The target is a CDC27 family protein from an unclassified Mesorhizobium.

Target sequence: LNPYFPDVLLHFQALALFQLGRYEEAVDLLMQRLARNAVTDVSRALLAASYGYLGRLEEARAAWQDLLRVNPDYSLEYRRKVLPYKNPADFEIMVDGLRKAGLVQ

Starting nanobody, numbered sequentially along the chain: EVQLVESGGGLVQPGGSLRLSCAASGSTSGVNLKAWYRQAPGKGRELVAGIFSNGDTFYADSVKGRFTISRDNAKNTLYLQMNSLRPEDTAVYYCAFYSLDGPTDKLTDYWGQGTLVTVSS

In silico complex, binder last:
């Protein structure tokens, strides 16, 4: 069995829920992914954004701090610049969640 | 690497039906989520429906019961059957494929150019 297969699926299930505005369900799945993958940065970013939309600011800050622990060089400005997005609006939806949590400008 | 081309859009009266297709070229064996989005004029892009690699499907509440997502892995094609169409369904429809490389945790997305659906009397 590929040890990443079920773990990766949790991220996309959470992403779908997030994009549908079902943030508490997204958080539940992201927490399940974190229990299986301690070093993910993509799921930690989505978790912080989900907490931001929920107004759970202390939890958003904790998730963001954990993101910076696993990836100290994480930068939204860098990711926006280096990846030419065909649909940058999806990236900006996540950034807006982070902004609601006071984590980015 | 992966290219997506949507087709099947057009003008239809309210209550009508359309079937959208998204033909993929290239290898899609690592794709974890295949989805349809739509974008109405002046609005943001919204998720409509998706199918995960394990076959489970999901739908936005606004289309549940009216739209059906499906896939044909042999033809490397994703479909959206749209029934009971309403003027609010007018939008450009996009297909998107998502993968995440397990070892590197790197997310990749692929998008088509879109196909216009207009629901008007």
């Amino acid at each position: 069995l590929n040890p990443y297969f079920p773990d990766v699926l949790l991220h996309f299930q959470a992403l779908a829920l997030f994009q549908l505005g079902r943030y508490e369900e997204a958080v539940d799945l992201l927490m399940q992914r974190l229990a299986r993958n301690a070093v993910t940065d993509v799921s930690r970013a989505l978790l912080a954004a989900s907490y931001g939309y929920l107004g759970r600011l202390e939890e958003a800050r904790a998730a963001w701090q954990d993101l910076l622990r696993v990836n100290p060089d994480y930068s939204l400005e860098y990711r926006r610049k280096v990846l030419p997005y065909k649909n940058p609006a999806d990236f900006e939806i996540m950034v807006d969640g982070l902004r609601k949590a006071g984590l980015v400008q | 690497e992966v290219q997506l081309v949507e087709s099947g859009g057009g003008l239809v009266q309210p209550g009508g039906s359309l079937r959208l297709s998204c033909a993929a070229s290239g290898s899609t064996s690592g794709v974890n989520l295949k989805a349809w989005y739509r974008q109405a004029p002046g609005k943001g892009r919204e998720l409509v429906a998706g199918i995960f690699s394990n076959g489970d499907t999901f739908y936005a509440d606004s289309v549940k019961g009216r739209f059906t997502i499906s896939r044909d892995n042999a033809k490397n094609t994703l479909y959206l059957q749209m029934n009971s169409l309403r003027p609010e369904d007018t939008a450009v429809y996009y297909c998107a494929f998502y993968s995440l490389d397990g070892p590197t945790d790197k997310l990749t997305d692929y998008w088509g150019q879109g196909t216009l659906v207009t629901v008007s009397s």

All structures and outcomes here are computed, so each statement about binding is a prediction from a modelled interface, not a measurement.

## Trial 1: S53G/Y59D/Y98F

With S53G/Y59D/Y98F, the modelled interface deteriorates. In CDR2, S53 and Y59 only graze the target, and their replacements make no steady contact. In CDR3, F98 still packs on target F12 but lacks the hydroxyl that hydrogen-bonds to target D90. That bond is a plausible cost, though no change is tested alone. The starting design remains the reference.

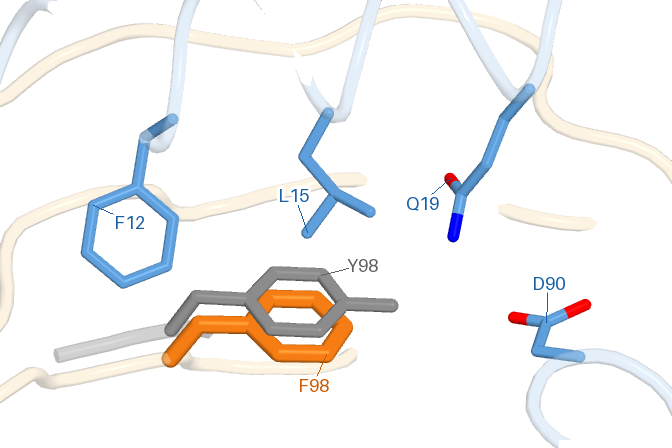
Y98F near target F12, L15, Q19 and D90, with the old side chain in gray, the new one in orange and target residues in blue. Throughout, dashed lines are the polar contacts of just the one model drawn; the text follows the consensus of the predictions, so the two can differ.

## Trial 2: N54V

N54V brings a large predicted loss. N54 in CDR2 packs on target L9, whereas the valine variant has no reliable placement on the target. A hydrophobic neighbor might seem to suit leucine, but the loop may depend on asparagine's polarity or backbone preferences.

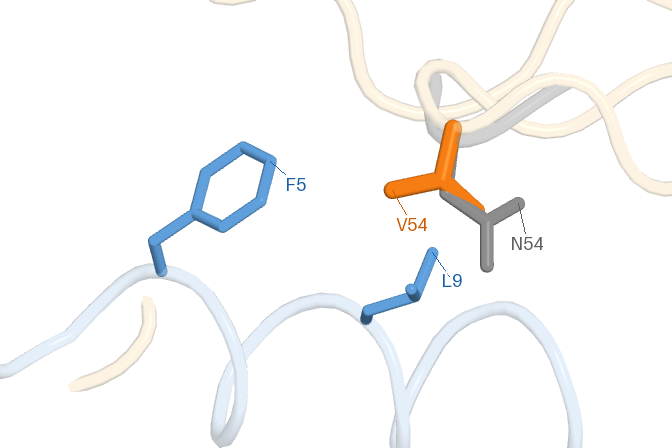
N54V laid onto the reference pose, beside target F5 and L9.

## Trial 3: N32W/G102V/P103F

N32W/G102V/P103F scores far below the reference. Originally, N32 in CDR1 rests on target F12, while in CDR3, G102 brushes target Y4 and V8 and P103 packs on Y4. The variant's binding mode is uncertain. Added bulk could crowd the interface, and replacing glycine and proline could reshape CDR3.

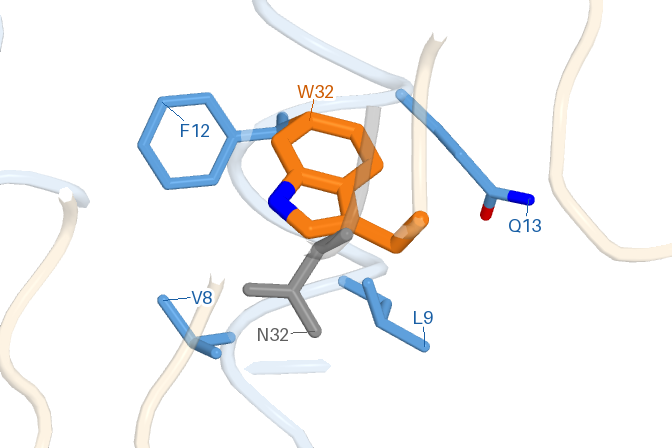
N32W with target V8, L9, F12 and Q13.

## Trial 4: L107K

L107K is predicted to impair binding severely. L107 in CDR3 is one of several binder residues gathered around target F12, and with lysine no dependable complex emerges. Placing a charge in this largely nonpolar cluster is probably costly.

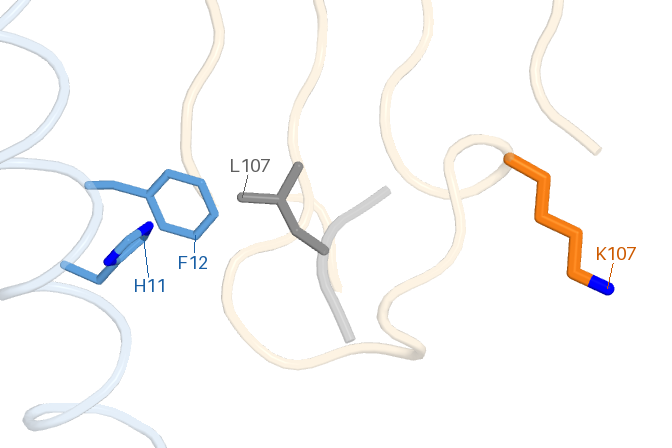
L107K overlaid on the reference pose, with target H11 and F12.

## Trial 5: Y98H/S99K/L100F

Under Y98H/S99K/L100F, the modelled interface deteriorates sharply. In the reference, Y98 contacts target F12 and D90, S99 skims F12, and L100 fits against target V8, H11, F12 and V42. The variant cannot be placed with confidence. A shorter ring at 98, a charge at 99 or a bulky ring at 100 could each disturb this stretch of CDR3.

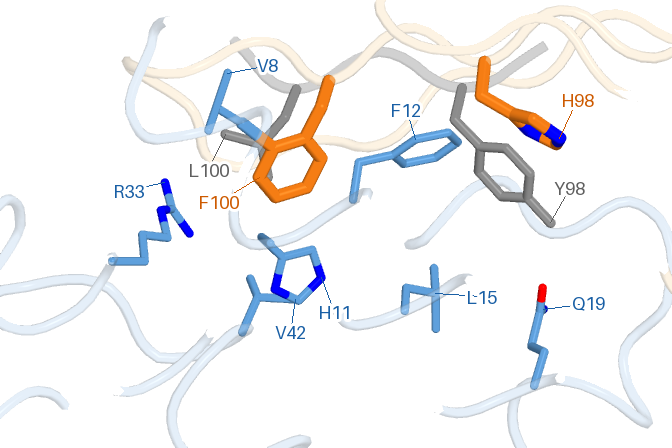
L100F and Y98H among target V8, H11, F12, L15, Q19, R33 and V42.

## Trial 6: N54R

N54R scores far below the reference. Arginine keeps the packing on target L9 and also reaches target F5, while framework W111 loses its contact with target K86. These shifts hardly explain so large a drop. Together with N54V, the result suggests a need for asparagine's particular size and polarity.

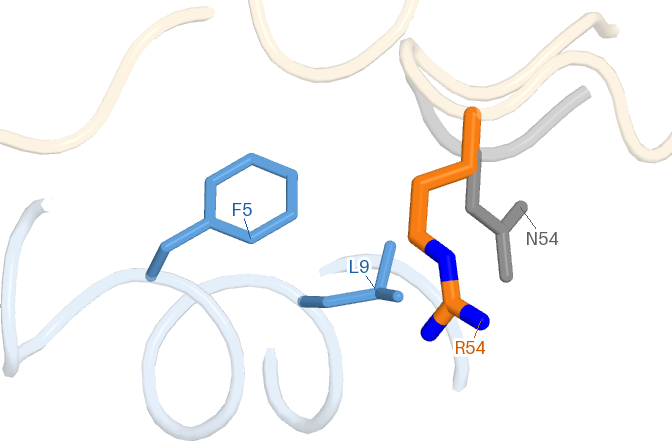
N54R beside target F5 and L9.

## Trial 7: D105L

D105L gives a large predicted loss. D105 in CDR3 forms a salt bridge with target R33, packs on and hydrogen-bonds to target T40, and bonds to the backbone of target D41, despite that residue's like charge. Leucine can make none of the polar interactions, which may be why the model finds no convincing pose.

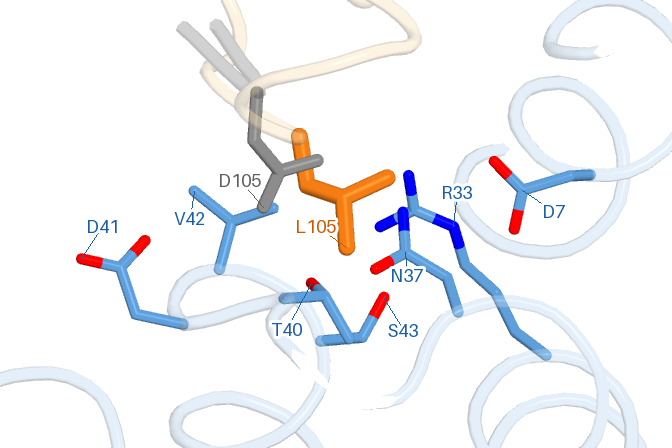
D105L laid onto the reference pose, near target R33, T40, D41 and V42.

## Trial 8: D105S

D105S is predicted to impair binding heavily, and the nanobody's position is again uncertain. Serine can hydrogen-bond, but it is shorter than aspartate and cannot form a salt bridge with target R33. Polarity alone appears insufficient here.

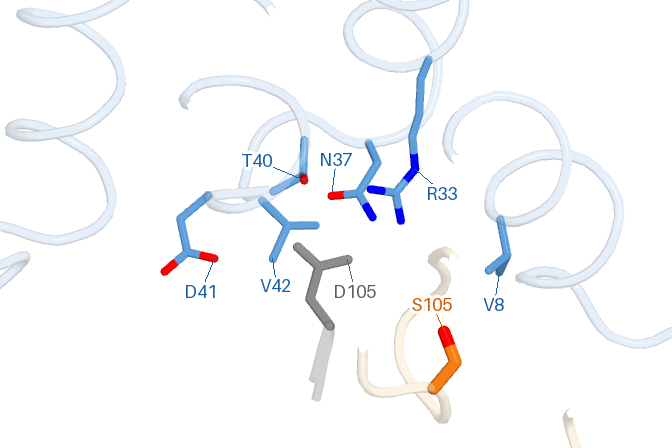
D105S overlaid on the reference pose, near target R33, T40, D41 and V42.

## Trial 9: S99W/P103W/L107T

For S99W/P103W/L107T, the predicted loss is large. Tryptophans replace a serine that just reaches target F12 and a proline lying on target Y4, while threonine offers F12 less nonpolar surface than L107 does. With no trustworthy pose, crowding and lost packing both remain possible explanations.

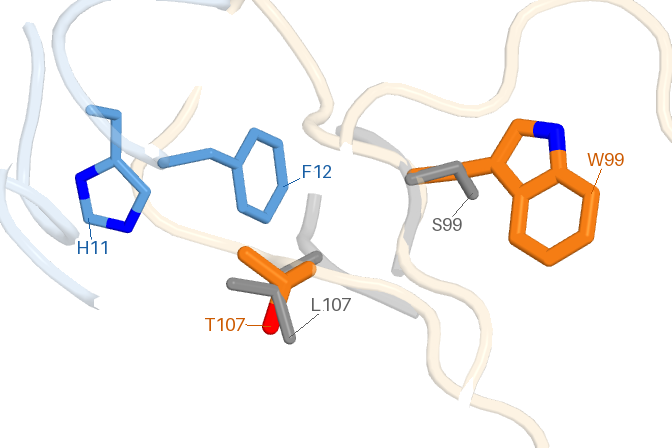
L107T and S99W laid onto the reference pose, with target H11 and F12.

## Trial 10: N32D/N54E/L107V

N32D/N54E/L107V falls far below the reference and yields no reliable complex. Acids replace the asparagines that pack on target F12 and L9, and valine shortens another contact with F12. Charges against nonpolar residues are likely unfavorable, but the earlier losses at positions 54 and 107 offer other causes.

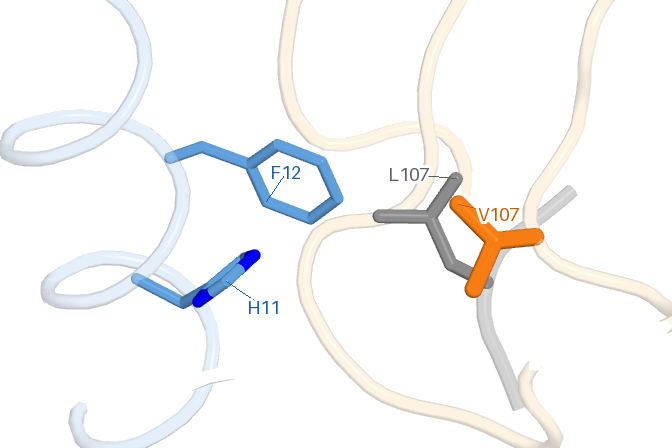
L107V overlaid on the reference pose, with target H11 and F12.

## Trial 11: F52V/N54G/S99R

With F52V/N54G/S99R, the modelled interface deteriorates greatly, leaving the binding mode unresolved. F52 in CDR2 spans target L9, F12, Q13 and A16, a stretch of helix that valine is probably too small to cover. Glycine also removes the side chain resting on L9, and arginine adds bulk and charge near F12. The individual effects cannot be separated.

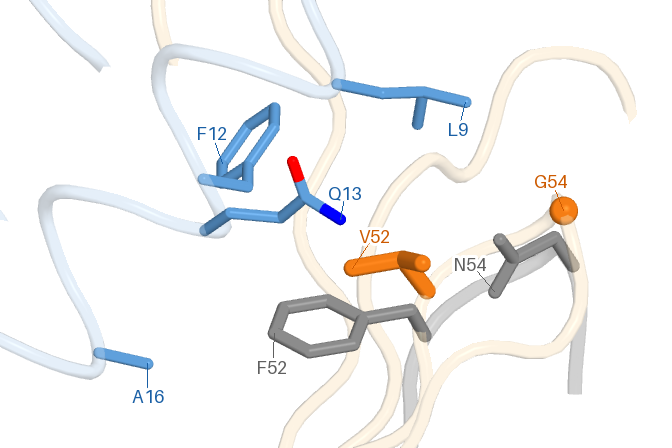
F52V and N54G facing target L9, F12, Q13 and A16.

## Trial 12: D105E

D105E is predicted to improve binding. Glutamate keeps the salt bridge to target R33 and both the hydrogen bond and packing with target T40. It gives up the bond to the backbone of target D41, though it stays near that residue's charge. No new contact explains the gain, but the longer acid may reach its partners with less strain. This variant becomes the reference.

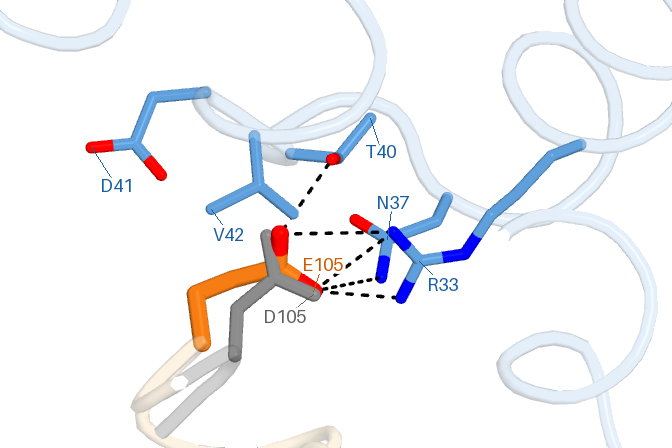
D105E with target R33, N37, T40, D41 and V42.

## Trial 13: N32I

N32I scores far below the new reference. Isoleucine retains target F12 and adds L9. Elsewhere, binder D56 and the backbone of Y59 gain hydrogen bonds to target Q13 and R22, respectively, and E105 meets target V8. However, binder L33 leaves F12, and framework Y37 and L47 stop packing on target Q19. Branching close to the backbone may shift the nanobody at a cost the new contacts do not repay.

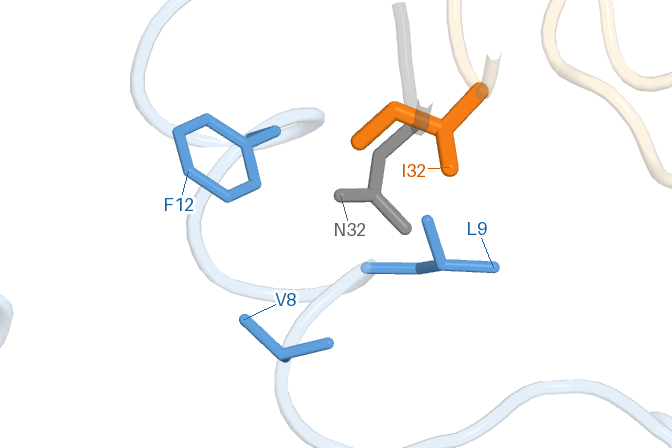
N32I against target V8, L9 and F12.

## Trial 14: N32L/F58I/L100V

With N32L/F58I/L100V, the modelled interface improves. L32 covers target V8 and L9 as well as F12, and I58 in CDR2 extends from target A16 to L17 and L20. The smaller V100 retains only target V8, while binder L107 picks up target V42. Binder F52 leaves F12, and E105 loses its salt bridge to target R33 and hydrogen bond to T40.

Broader aliphatic packing along the helix plausibly outweighs these losses, although no change can be credited alone. Given N32I, shape seems to matter at 32 as well as hydrophobicity. The new reference carries these changes along with D105E.

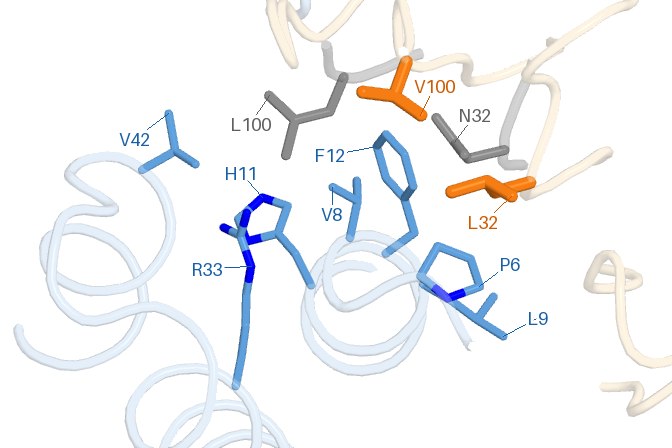
L100V and N32L among target V8, L9, H11, F12, R33 and V42.

## Trial 15: F52L

F52L produces a predicted loss. Leucine keeps target L9 and Q13 but trades A16 for F12. Binder I58 also loses target A16 and L20, and framework R45 loses target N87, although E105 regains its salt bridge to target R33. The aromatic ring may help seat CDR2 along the helix.

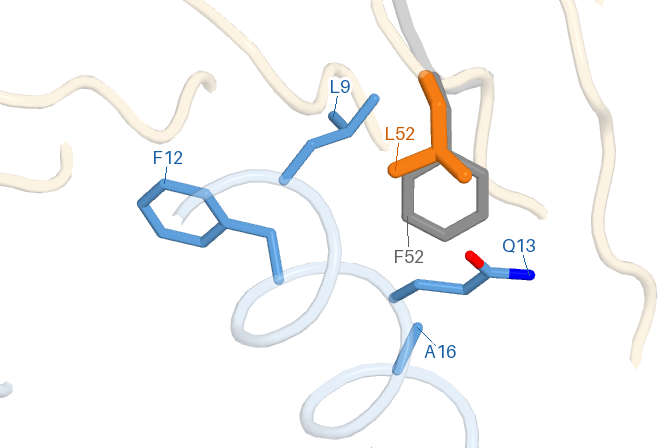
F52L facing target L9, F12, Q13 and A16.

## Trial 16: S53H

S53H leaves the modelled interface about as good as before. Serine only grazes target L9, whereas histidine packs on target F5, and the salt bridge from E105 to target R33 reappears. Neither brings a net gain, suggesting that this edge position has some latitude but contributes little. The change is not kept.

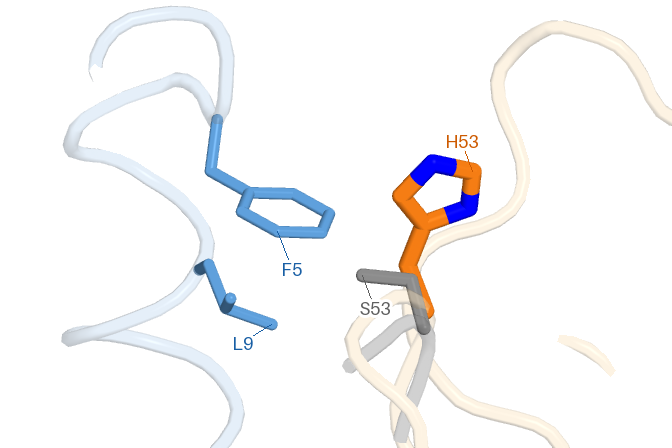
S53H beside target F5 and L9.

## Trial 17: I58F/E105D/T108S

I58F/E105D/T108S scores below the reference. F58 packs on target A16 and L20 but misses L17, and binder F52 shifts from A16 to F12. Whereas E105 sits near the like charge of target D7, D105 recovers the salt bridge to R33 and hydrogen bond to T40. Neither residue at 108 makes steady contact. The result is consistent with a preference for I58 and E105, without isolating either.

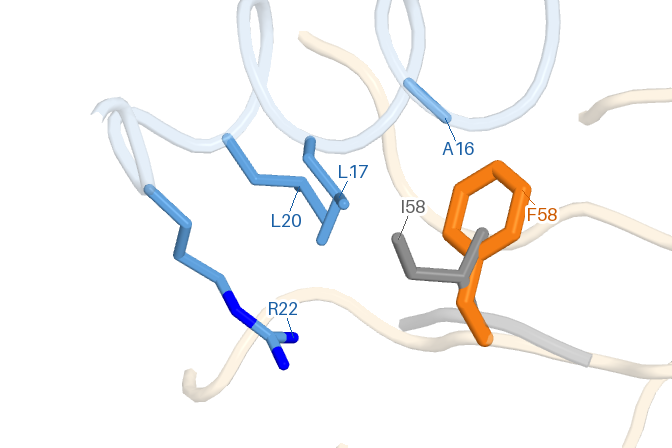
I58F with target A16, L17, L20 and R22.

## The best design and what the target favors

The best design comes from trial 14. It carries N32L/F58I/L100V/D105E and scores far above the start, with a confidently predicted interface.

Final sequence: EVQLVESGGGLVQPGGSLRLSCAASGSTSGVLLKAWYRQAPGKGRELVAGIFSNGDTIYADSVKGRFTISRDNAKNTLYLQMNSLRPEDTAVYYCAFYSVDGPTEKLTDYWGQGTLVTVSS

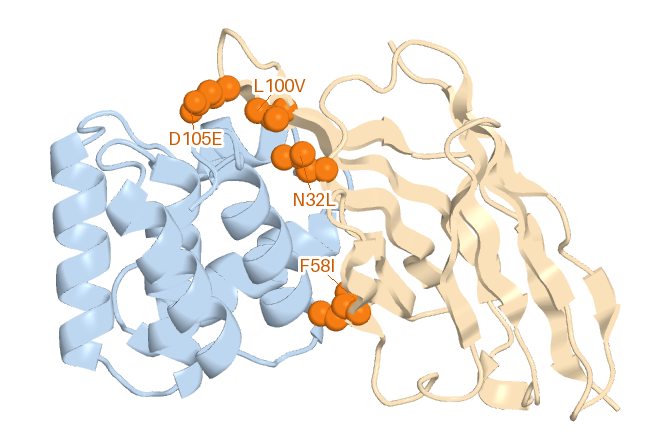
The final complex, with the target in pale blue, the binder in pale orange and side chains that differ from the start as orange spheres.

The predictions favor close, mostly nonpolar coverage of the target's helical face from V8 to L20. Binder L32, L33, Y98 and L107 surround target F12, and V100 meets target V8. Binder F52, I58 and framework L47 continue along the helix toward target A16 and L20. Framework Y37 hydrogen-bonds to target Q19, and R45, D109 and W111 rest on the target loop at K86 and N87, though these binder positions are untested.

The preferred side chains are an aromatic ring at 52, asparagine at 54 and leucine at 107, with L32, I58 and V100 supported as a set. Position 105 favors an acid, with glutamate ahead of aspartate in the direct comparison. Its salt bridge to target R33 is absent from the best model, however, and restoring it does not by itself signal a gain.

The predictions argue against isoleucine at 32, valine or arginine at 54, lysine at 107, and leucine or serine at 105. Combinations that put large rings into CDR3 or add charges near target F12 also fare poorly.